Researcher: The target is a cold shock domain-containing protein from Bacteria candidate phyla: MKGIIKKLSENGFGFITPDNGGKDVFFHANDVADEGFKSLQEGDAVMFQMGESPKGPKATDVKVAGAETSAEAEAAPSEESSEE

The starting design is a 94-residue minibinder: SRMMVERAVRRIERLIRKYADVPEMREYRETFLMILRNVRRAMRRRDVRKLRNIIEGAERFVKYIEDLEALAEAVDALRRLIEATRRAARRMAN

The two are predicted to dock like this:
Amino acid sequence: MKGIIKKLSENGFGFITPDNGGKDVFFHANDVADEGFKSLQEGDAVMFQMGESPKGPKATDVKVAGAETSAEAEAAPSEESSEE
Amino acid sequence: SRMMVERAVRRIERLIRKYADVPEMREYRETFLMILRNVRRAMRRRDVRKLRNIIEGAERFVKYIEDLEALAEAVDALRRLIEATRRAARRMAN
Repeated sequence: MKGIIKKLSENGFGFITPDNGGKDVFFHANDVADEGFKSLQEGDAVMFQMGESPKGPKATDVKVAGAETSAEAEAAPSEESSEE
Repeated sequence: SRMMVERAVRRIERLIRKYADVPEMREYRETFLMILRNVRRAMRRRDVRKLRNIIEGAERFVKYIEDLEALAEAVDALRRLIEATRRAARRMAN
């Protein structure tokens, strides 16, 4: 899934607004791939998976969109997906 | 004020241990612990801007979890920590 970082906290959490227009989704810093929480900024485009929590859905495996898909590194440079 | 902040921190630490087996606490204990660590560090450094950012984030977290009845005591303790920390930050800013 794709979304935009809405809020970030130095207390190790944030919220993503999904591109599909759903409600904002909470995520823990530990659910960011490659310990990348400190590299995130509000307004960043991200890819993520839906996980479960006592509050309902949360975001997991959060990654900056396009950081893995360099135009010079792959034959299909405009494609982005974190679901695989 | 420093003592009031530390007392509030220690209360939250006890509640984390008391509710260690509660699913809601297991989910959010890392965030509680990060708040405590951030408050202690910023208090030691007398870093007012950091304290204000920590408080803002902690308030947002309270609003996110305040409807979880299983965490009612921990949420109350976090509100008290926020208030004590806010007062300490105001004193540092003068």

Where do they meet?

Modeller: Binder helices 2 and 3 lie across target strands carrying Phe13, Phe15, Phe26 and His28. Target loops add Glu10, Asn11, Pro54 and Lys55. Every structure and binding outcome here comes from computation, not experiment.

Researcher: What does changing binder asparagine 38 to glutamine do?

Modeller: Asn38, in helix 2, hydrogen-bonds to the target's Asn11 and Glu10 backbone. Predicted affinity falls sharply. Glutamine keeps only the backbone bond, so its extra methylene probably pushes the amide out of position for Asn11.

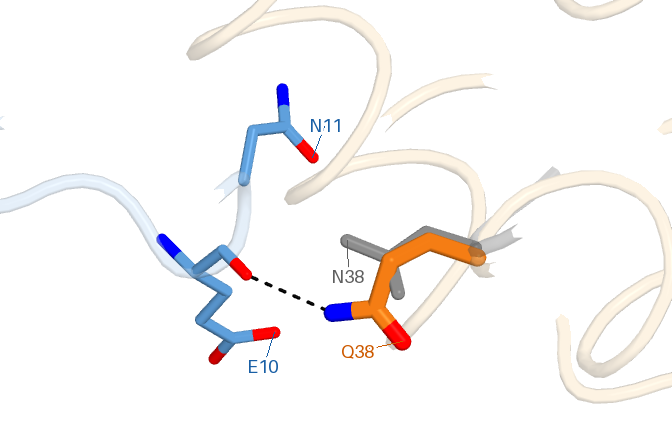
Asparagine 38 (gray) to glutamine (orange), with target Glu10 and Asn11 (blue). The close-ups each come from a single predicted structure, whose polar contacts are dashed; only those that persist from model to model count as bonds in the text.

Researcher: And threonine 31 to glutamine, in the same helix?

Modeller: Thr31 rests against target Phe13. The variant ranks about the same, so threonine stays. Glutamine retains that packing and adds hydrogen bonds to the target's His28 and Gly12 backbone, perhaps offset by the cost of burying a flexible polar group.

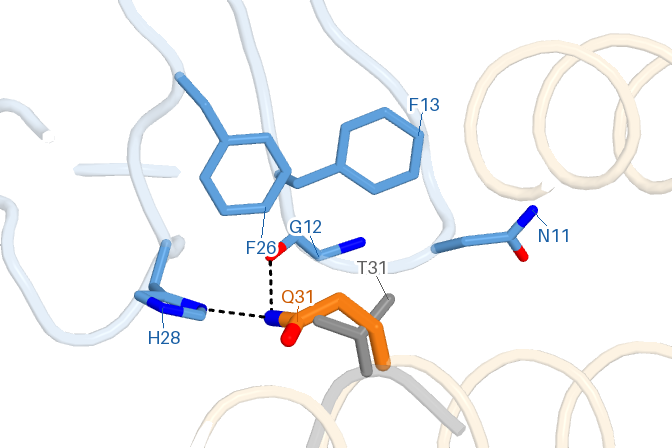
Threonine 31 to glutamine, with target Gly12, Phe13 and His28.

Researcher: What about methionine 34 to glutamine together with asparagine 53 to serine?

Modeller: Met34 in helix 2 lies against target Asn11, while Asn53 in helix 3 only grazes target Glu10. The pair is predicted to bind better and becomes the baseline, the design that further substitutions build on. Gln34 still meets Asn11, and Ser53 hydrogen-bonds to Glu10. That bond may help, but neither substitution can be credited alone.

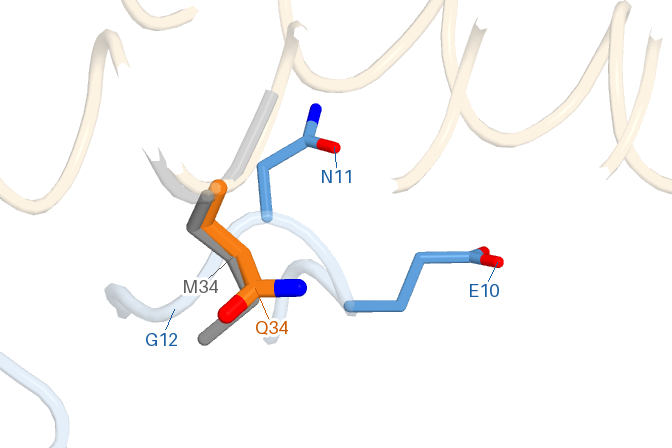
Methionine 34 to glutamine, with target Glu10, Asn11 and Gly12.

Researcher: Then glutamine 34 to lysine?

Modeller: Gln34 contacts target Asn11. With lysine, predicted affinity is higher, and Lys34 joins the baseline. The contact is unchanged and does not explain the gain, though a positive charge might suit nearby target Glu10.

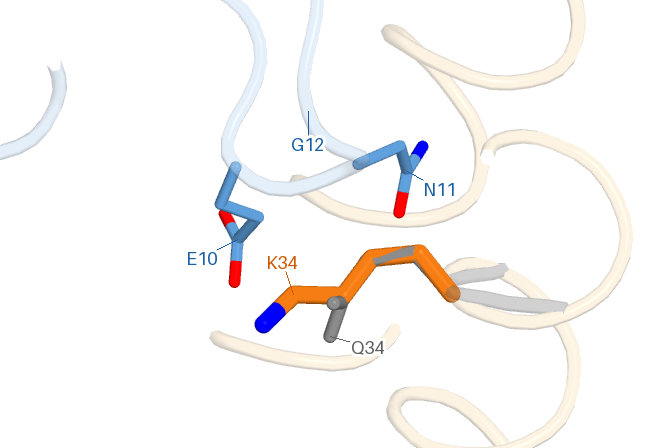
Glutamine 34 to lysine, with target Glu10 and Asn11.

Researcher: How does threonine 31 to valine fare?

Modeller: This swaps a hydroxyl for a methyl on the residue touching target Phe13. Predicted affinity is essentially unchanged, and the baseline keeps threonine. Similarly shaped valine meets the same ring, suggesting the hydroxyl is dispensable.

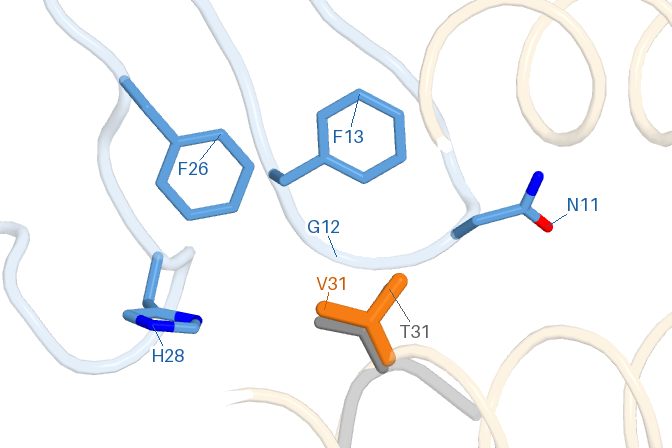
Threonine 31 to valine, with target Phe13 and His28.

Researcher: What of phenylalanine 61 to valine plus tyrosine 64 to tryptophan?

Modeller: Both sit in helix 3. Phe61 touches target Phe13 and Phe26; Tyr64 covers target Phe15, Phe26 and Lys55, with a backbone hydrogen bond to that lysine. The variant ranks far worse and is dropped. It cannot be placed reliably on the target. Valine may leave a hollow, or tryptophan may crowd the surface, but their effects are not separated.

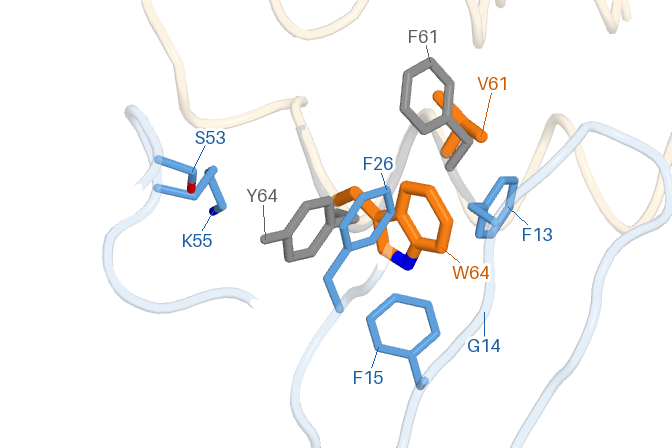
Phenylalanine 61 to valine and tyrosine 64 to tryptophan, overlaid on the earlier pose, with target Phe13, Phe15, Phe26 and Lys55.

Researcher: And glutamate 24 to aspartate?

Modeller: Glu24, in helix 2, leans on target Pro54. The substitution is predicted to impair binding, so glutamate remains. Aspartate still reaches Pro54, leaving the cause unclear; the shorter chain may fit less snugly.

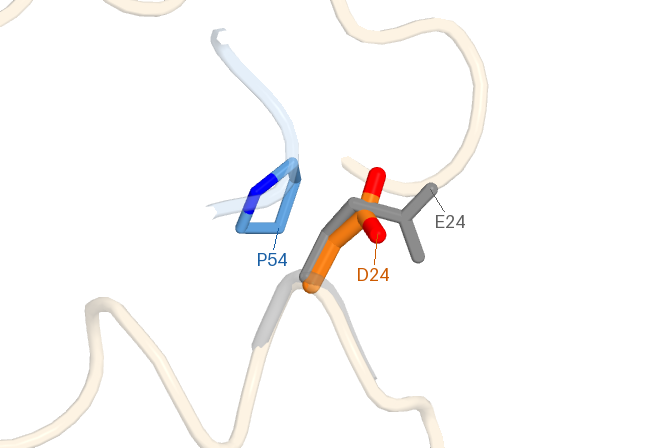
Glutamate 24 to aspartate, with target Pro54.

Researcher: What happens with glutamate 30 to tryptophan?

Modeller: Glu30, also in helix 2, just brushes target Asn30. Predicted affinity is lower, and the baseline stands. The large ring is equally peripheral and gains no real packing, so the contacts do not account for the loss.

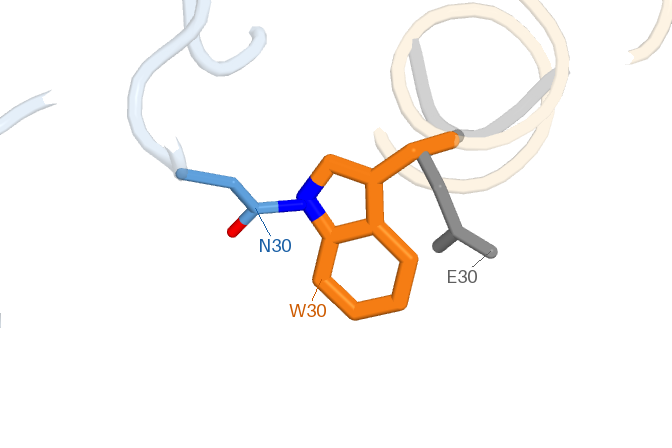
Glutamate 30 to tryptophan, with target Asn30.

Researcher: And glutamate 30 to glutamine?

Modeller: This removes the charge at that marginal contact with target Asn30. The variant ranks level with the baseline and is not kept. Glutamine hardly touches Asn30 either. Since losing the charge seems harmless, tryptophan's penalty more likely reflects its bulk or hydrophobicity.

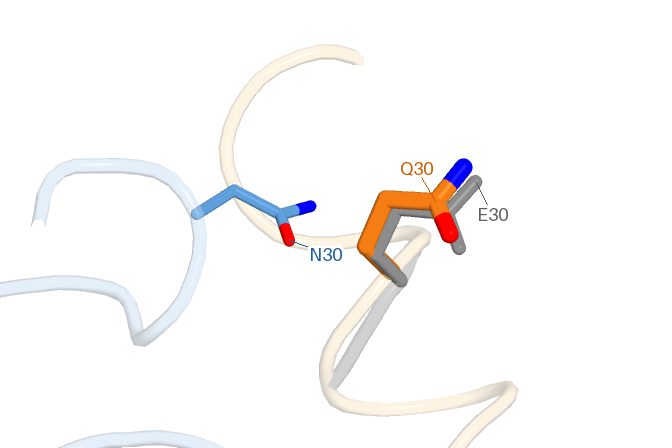
Glutamate 30 to glutamine, with target Asn30.

Researcher: What about tyrosine 28 to phenylalanine?

Modeller: Binder Tyr28, in helix 2, nestles among target Phe26, His28 and Lys55. Predicted affinity rises, and Phe28 enters the baseline. It keeps all three contacts, so the ring probably does the work, while the hydroxyl may have been costly to strip of water.

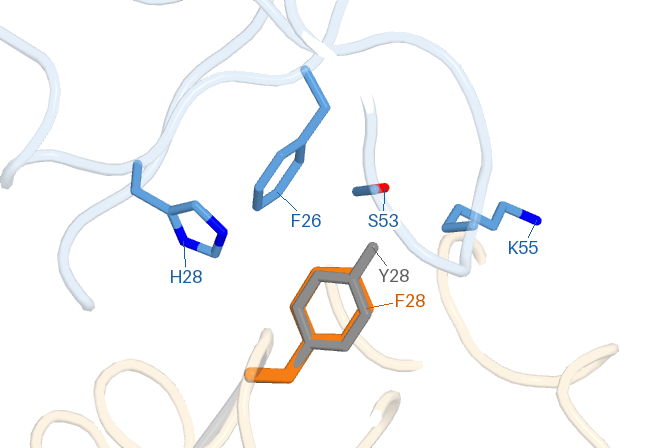
Tyrosine 28 to phenylalanine, with target Phe26, His28 and Lys55.

Researcher: How about threonine 31 to serine?

Modeller: This trims a methyl from the side chain on target Phe13. The variant is predicted to bind far worse and is set aside, with no dependable bound arrangement. Threonine, valine and glutamine all reach Phe13 and rank alike, so the position seems to need more carbon surface than serine offers.

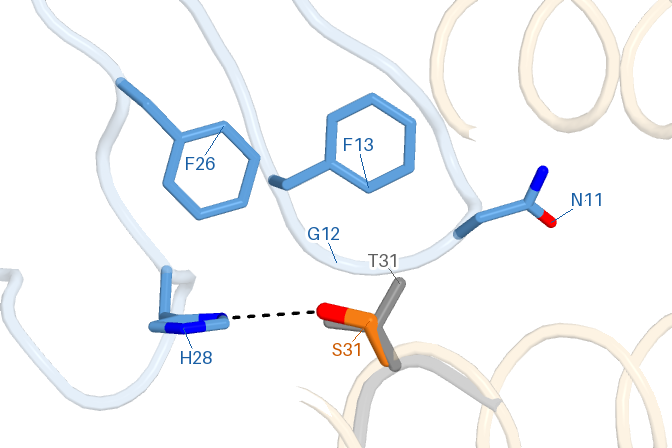
Threonine 31 to serine, with target Phe13 and His28.

Researcher: And alanine 58 to glutamine with arginine 60 to glutamine?

Modeller: In helix 3, Ala58 scarcely reaches target Asn11. Arg60 stretches over target Phe13, Phe15 and Lys7, despite sharing that lysine's charge. The pair ranks worse and is not adopted. Gln58 stays marginal, Gln60 touches only Phe13, and packing against target Glu10 shifts from binder Ile54 to Lys50. Arginine's lost coverage may outweigh any relief from repulsion, although either substitution could be responsible.

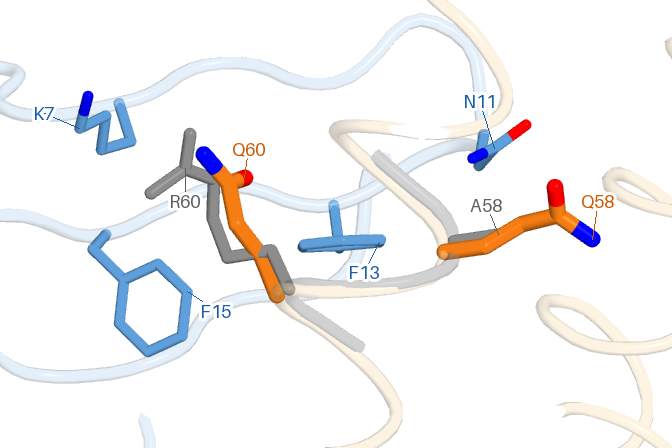
Alanine 58 and arginine 60 to glutamine, with target Lys7, Asn11, Phe13 and Phe15.

Researcher: What does glutamate 27 to leucine do?

Modeller: From helix 2, Glu27 hydrogen-bonds to target His28, forms a salt bridge with target Lys58, and lies against target Ser53 and Pro54. Predicted affinity falls steeply, so Glu27 stays. No trustworthy complex emerges, plausibly because leucine's hydrocarbon side chain can neither pair with a charge nor accept a hydrogen bond.

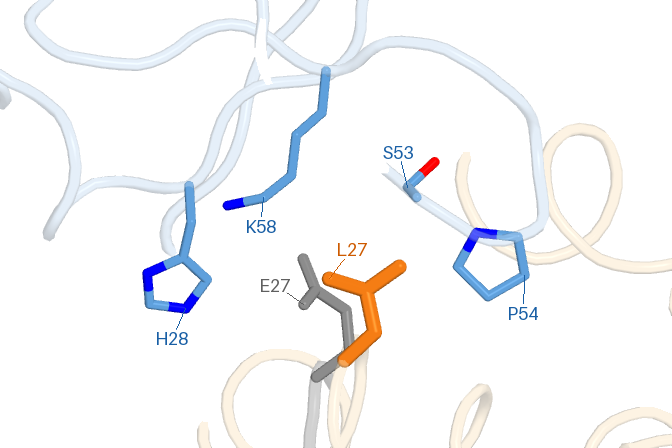
Glutamate 27 to leucine, with target His28, Ser53, Pro54 and Lys58.

Researcher: And phenylalanine 28 to threonine?

Modeller: The binder's ring sits against target Phe26, His28 and Lys55. Replacing it is predicted to impair binding severely, and the baseline holds. The variant's placement is uncertain, but small, polar threonine probably cannot fill the space that tyrosine or phenylalanine occupies.

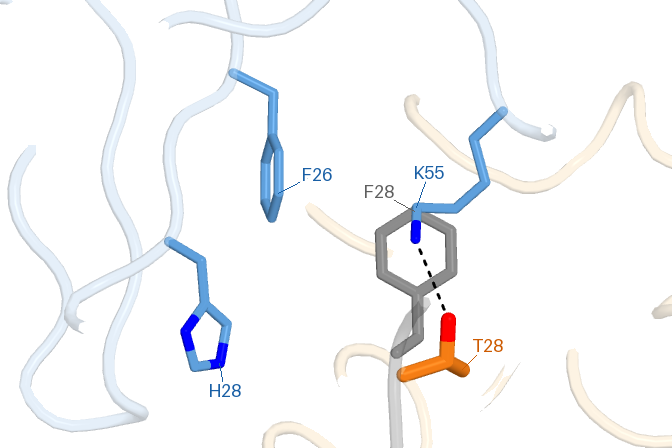
Phenylalanine 28 to threonine, with target Phe26, His28 and Lys55.

Researcher: What about lysine 34 to arginine with phenylalanine 61 to valine?

Modeller: Lys34 meets target Asn11, and Phe61 meets target Phe13. Predicted affinity is far lower, and neither substitution is kept. There is no reliable pose to inspect. Both variants containing Val61 fare badly, which casts suspicion on losing that ring, but the valine never appears alone.

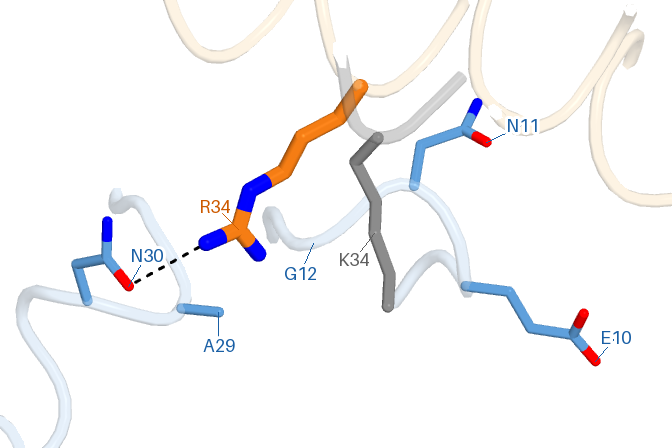
Lysine 34 to arginine, with target Glu10, Asn11 and Asn30.

Researcher: And tyrosine 64 to phenylalanine?

Modeller: Tyr64 lies on target Phe15, Phe26 and Lys55. The variant is predicted to bind worse, so tyrosine stays. Phenylalanine preserves that packing and the backbone hydrogen bond to Lys55, so the contacts offer no explanation. The hydroxyl appears useful here, unlike at binder position 28.

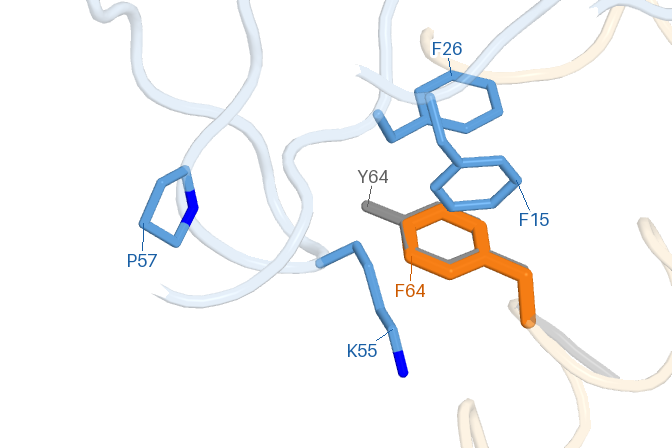
Tyrosine 64 to phenylalanine, with target Phe15, Phe26, Lys55 and Pro57.

Researcher: Which design is best overall?

Modeller: The one carrying Phe28, Lys34 and Ser53. It ranks far better than the start, and its interface is confidently predicted: SRMMVERAVRRIERLIRKYADVPEMREFRETFLKILRNVRRAMRRRDVRKLRSIIEGAERFVKYIEDLEALAEAVDALRRLIEATRRAARRMAN

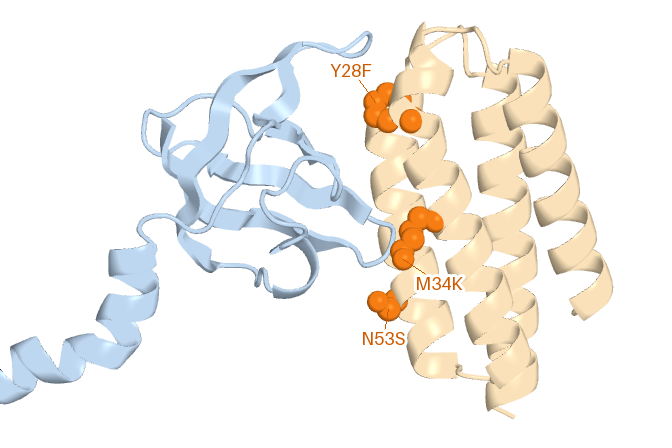
The final complex, with the target pale blue, the binder pale orange and the changed side chains as orange spheres.

Researcher: So what does this target want from a binder?

Modeller: The predictions favor covering its aromatic face with binder Phe28, Tyr64 and probably Phe61 and Arg60. Binder position 31 needs enough bulk to meet target Phe13, which threonine, valine and glutamine all supply.

Around that core, they favor well-placed polar groups: binder Glu27 for target His28 and Lys58, and binder Asn38 for target Glu10 and Asn11. Lysine is preferred at binder position 34, possibly helped by Ser53 on the same target loop, and glutamate at 24 beside target Pro54.

They argue against shrinking the core side chains, making position 27 hydrophobic, lengthening 38 or placing tryptophan at peripheral position 30. Extra hydrogen bonds do not necessarily raise predicted affinity, and each tyrosine hydroxyl has to be judged in its own surroundings.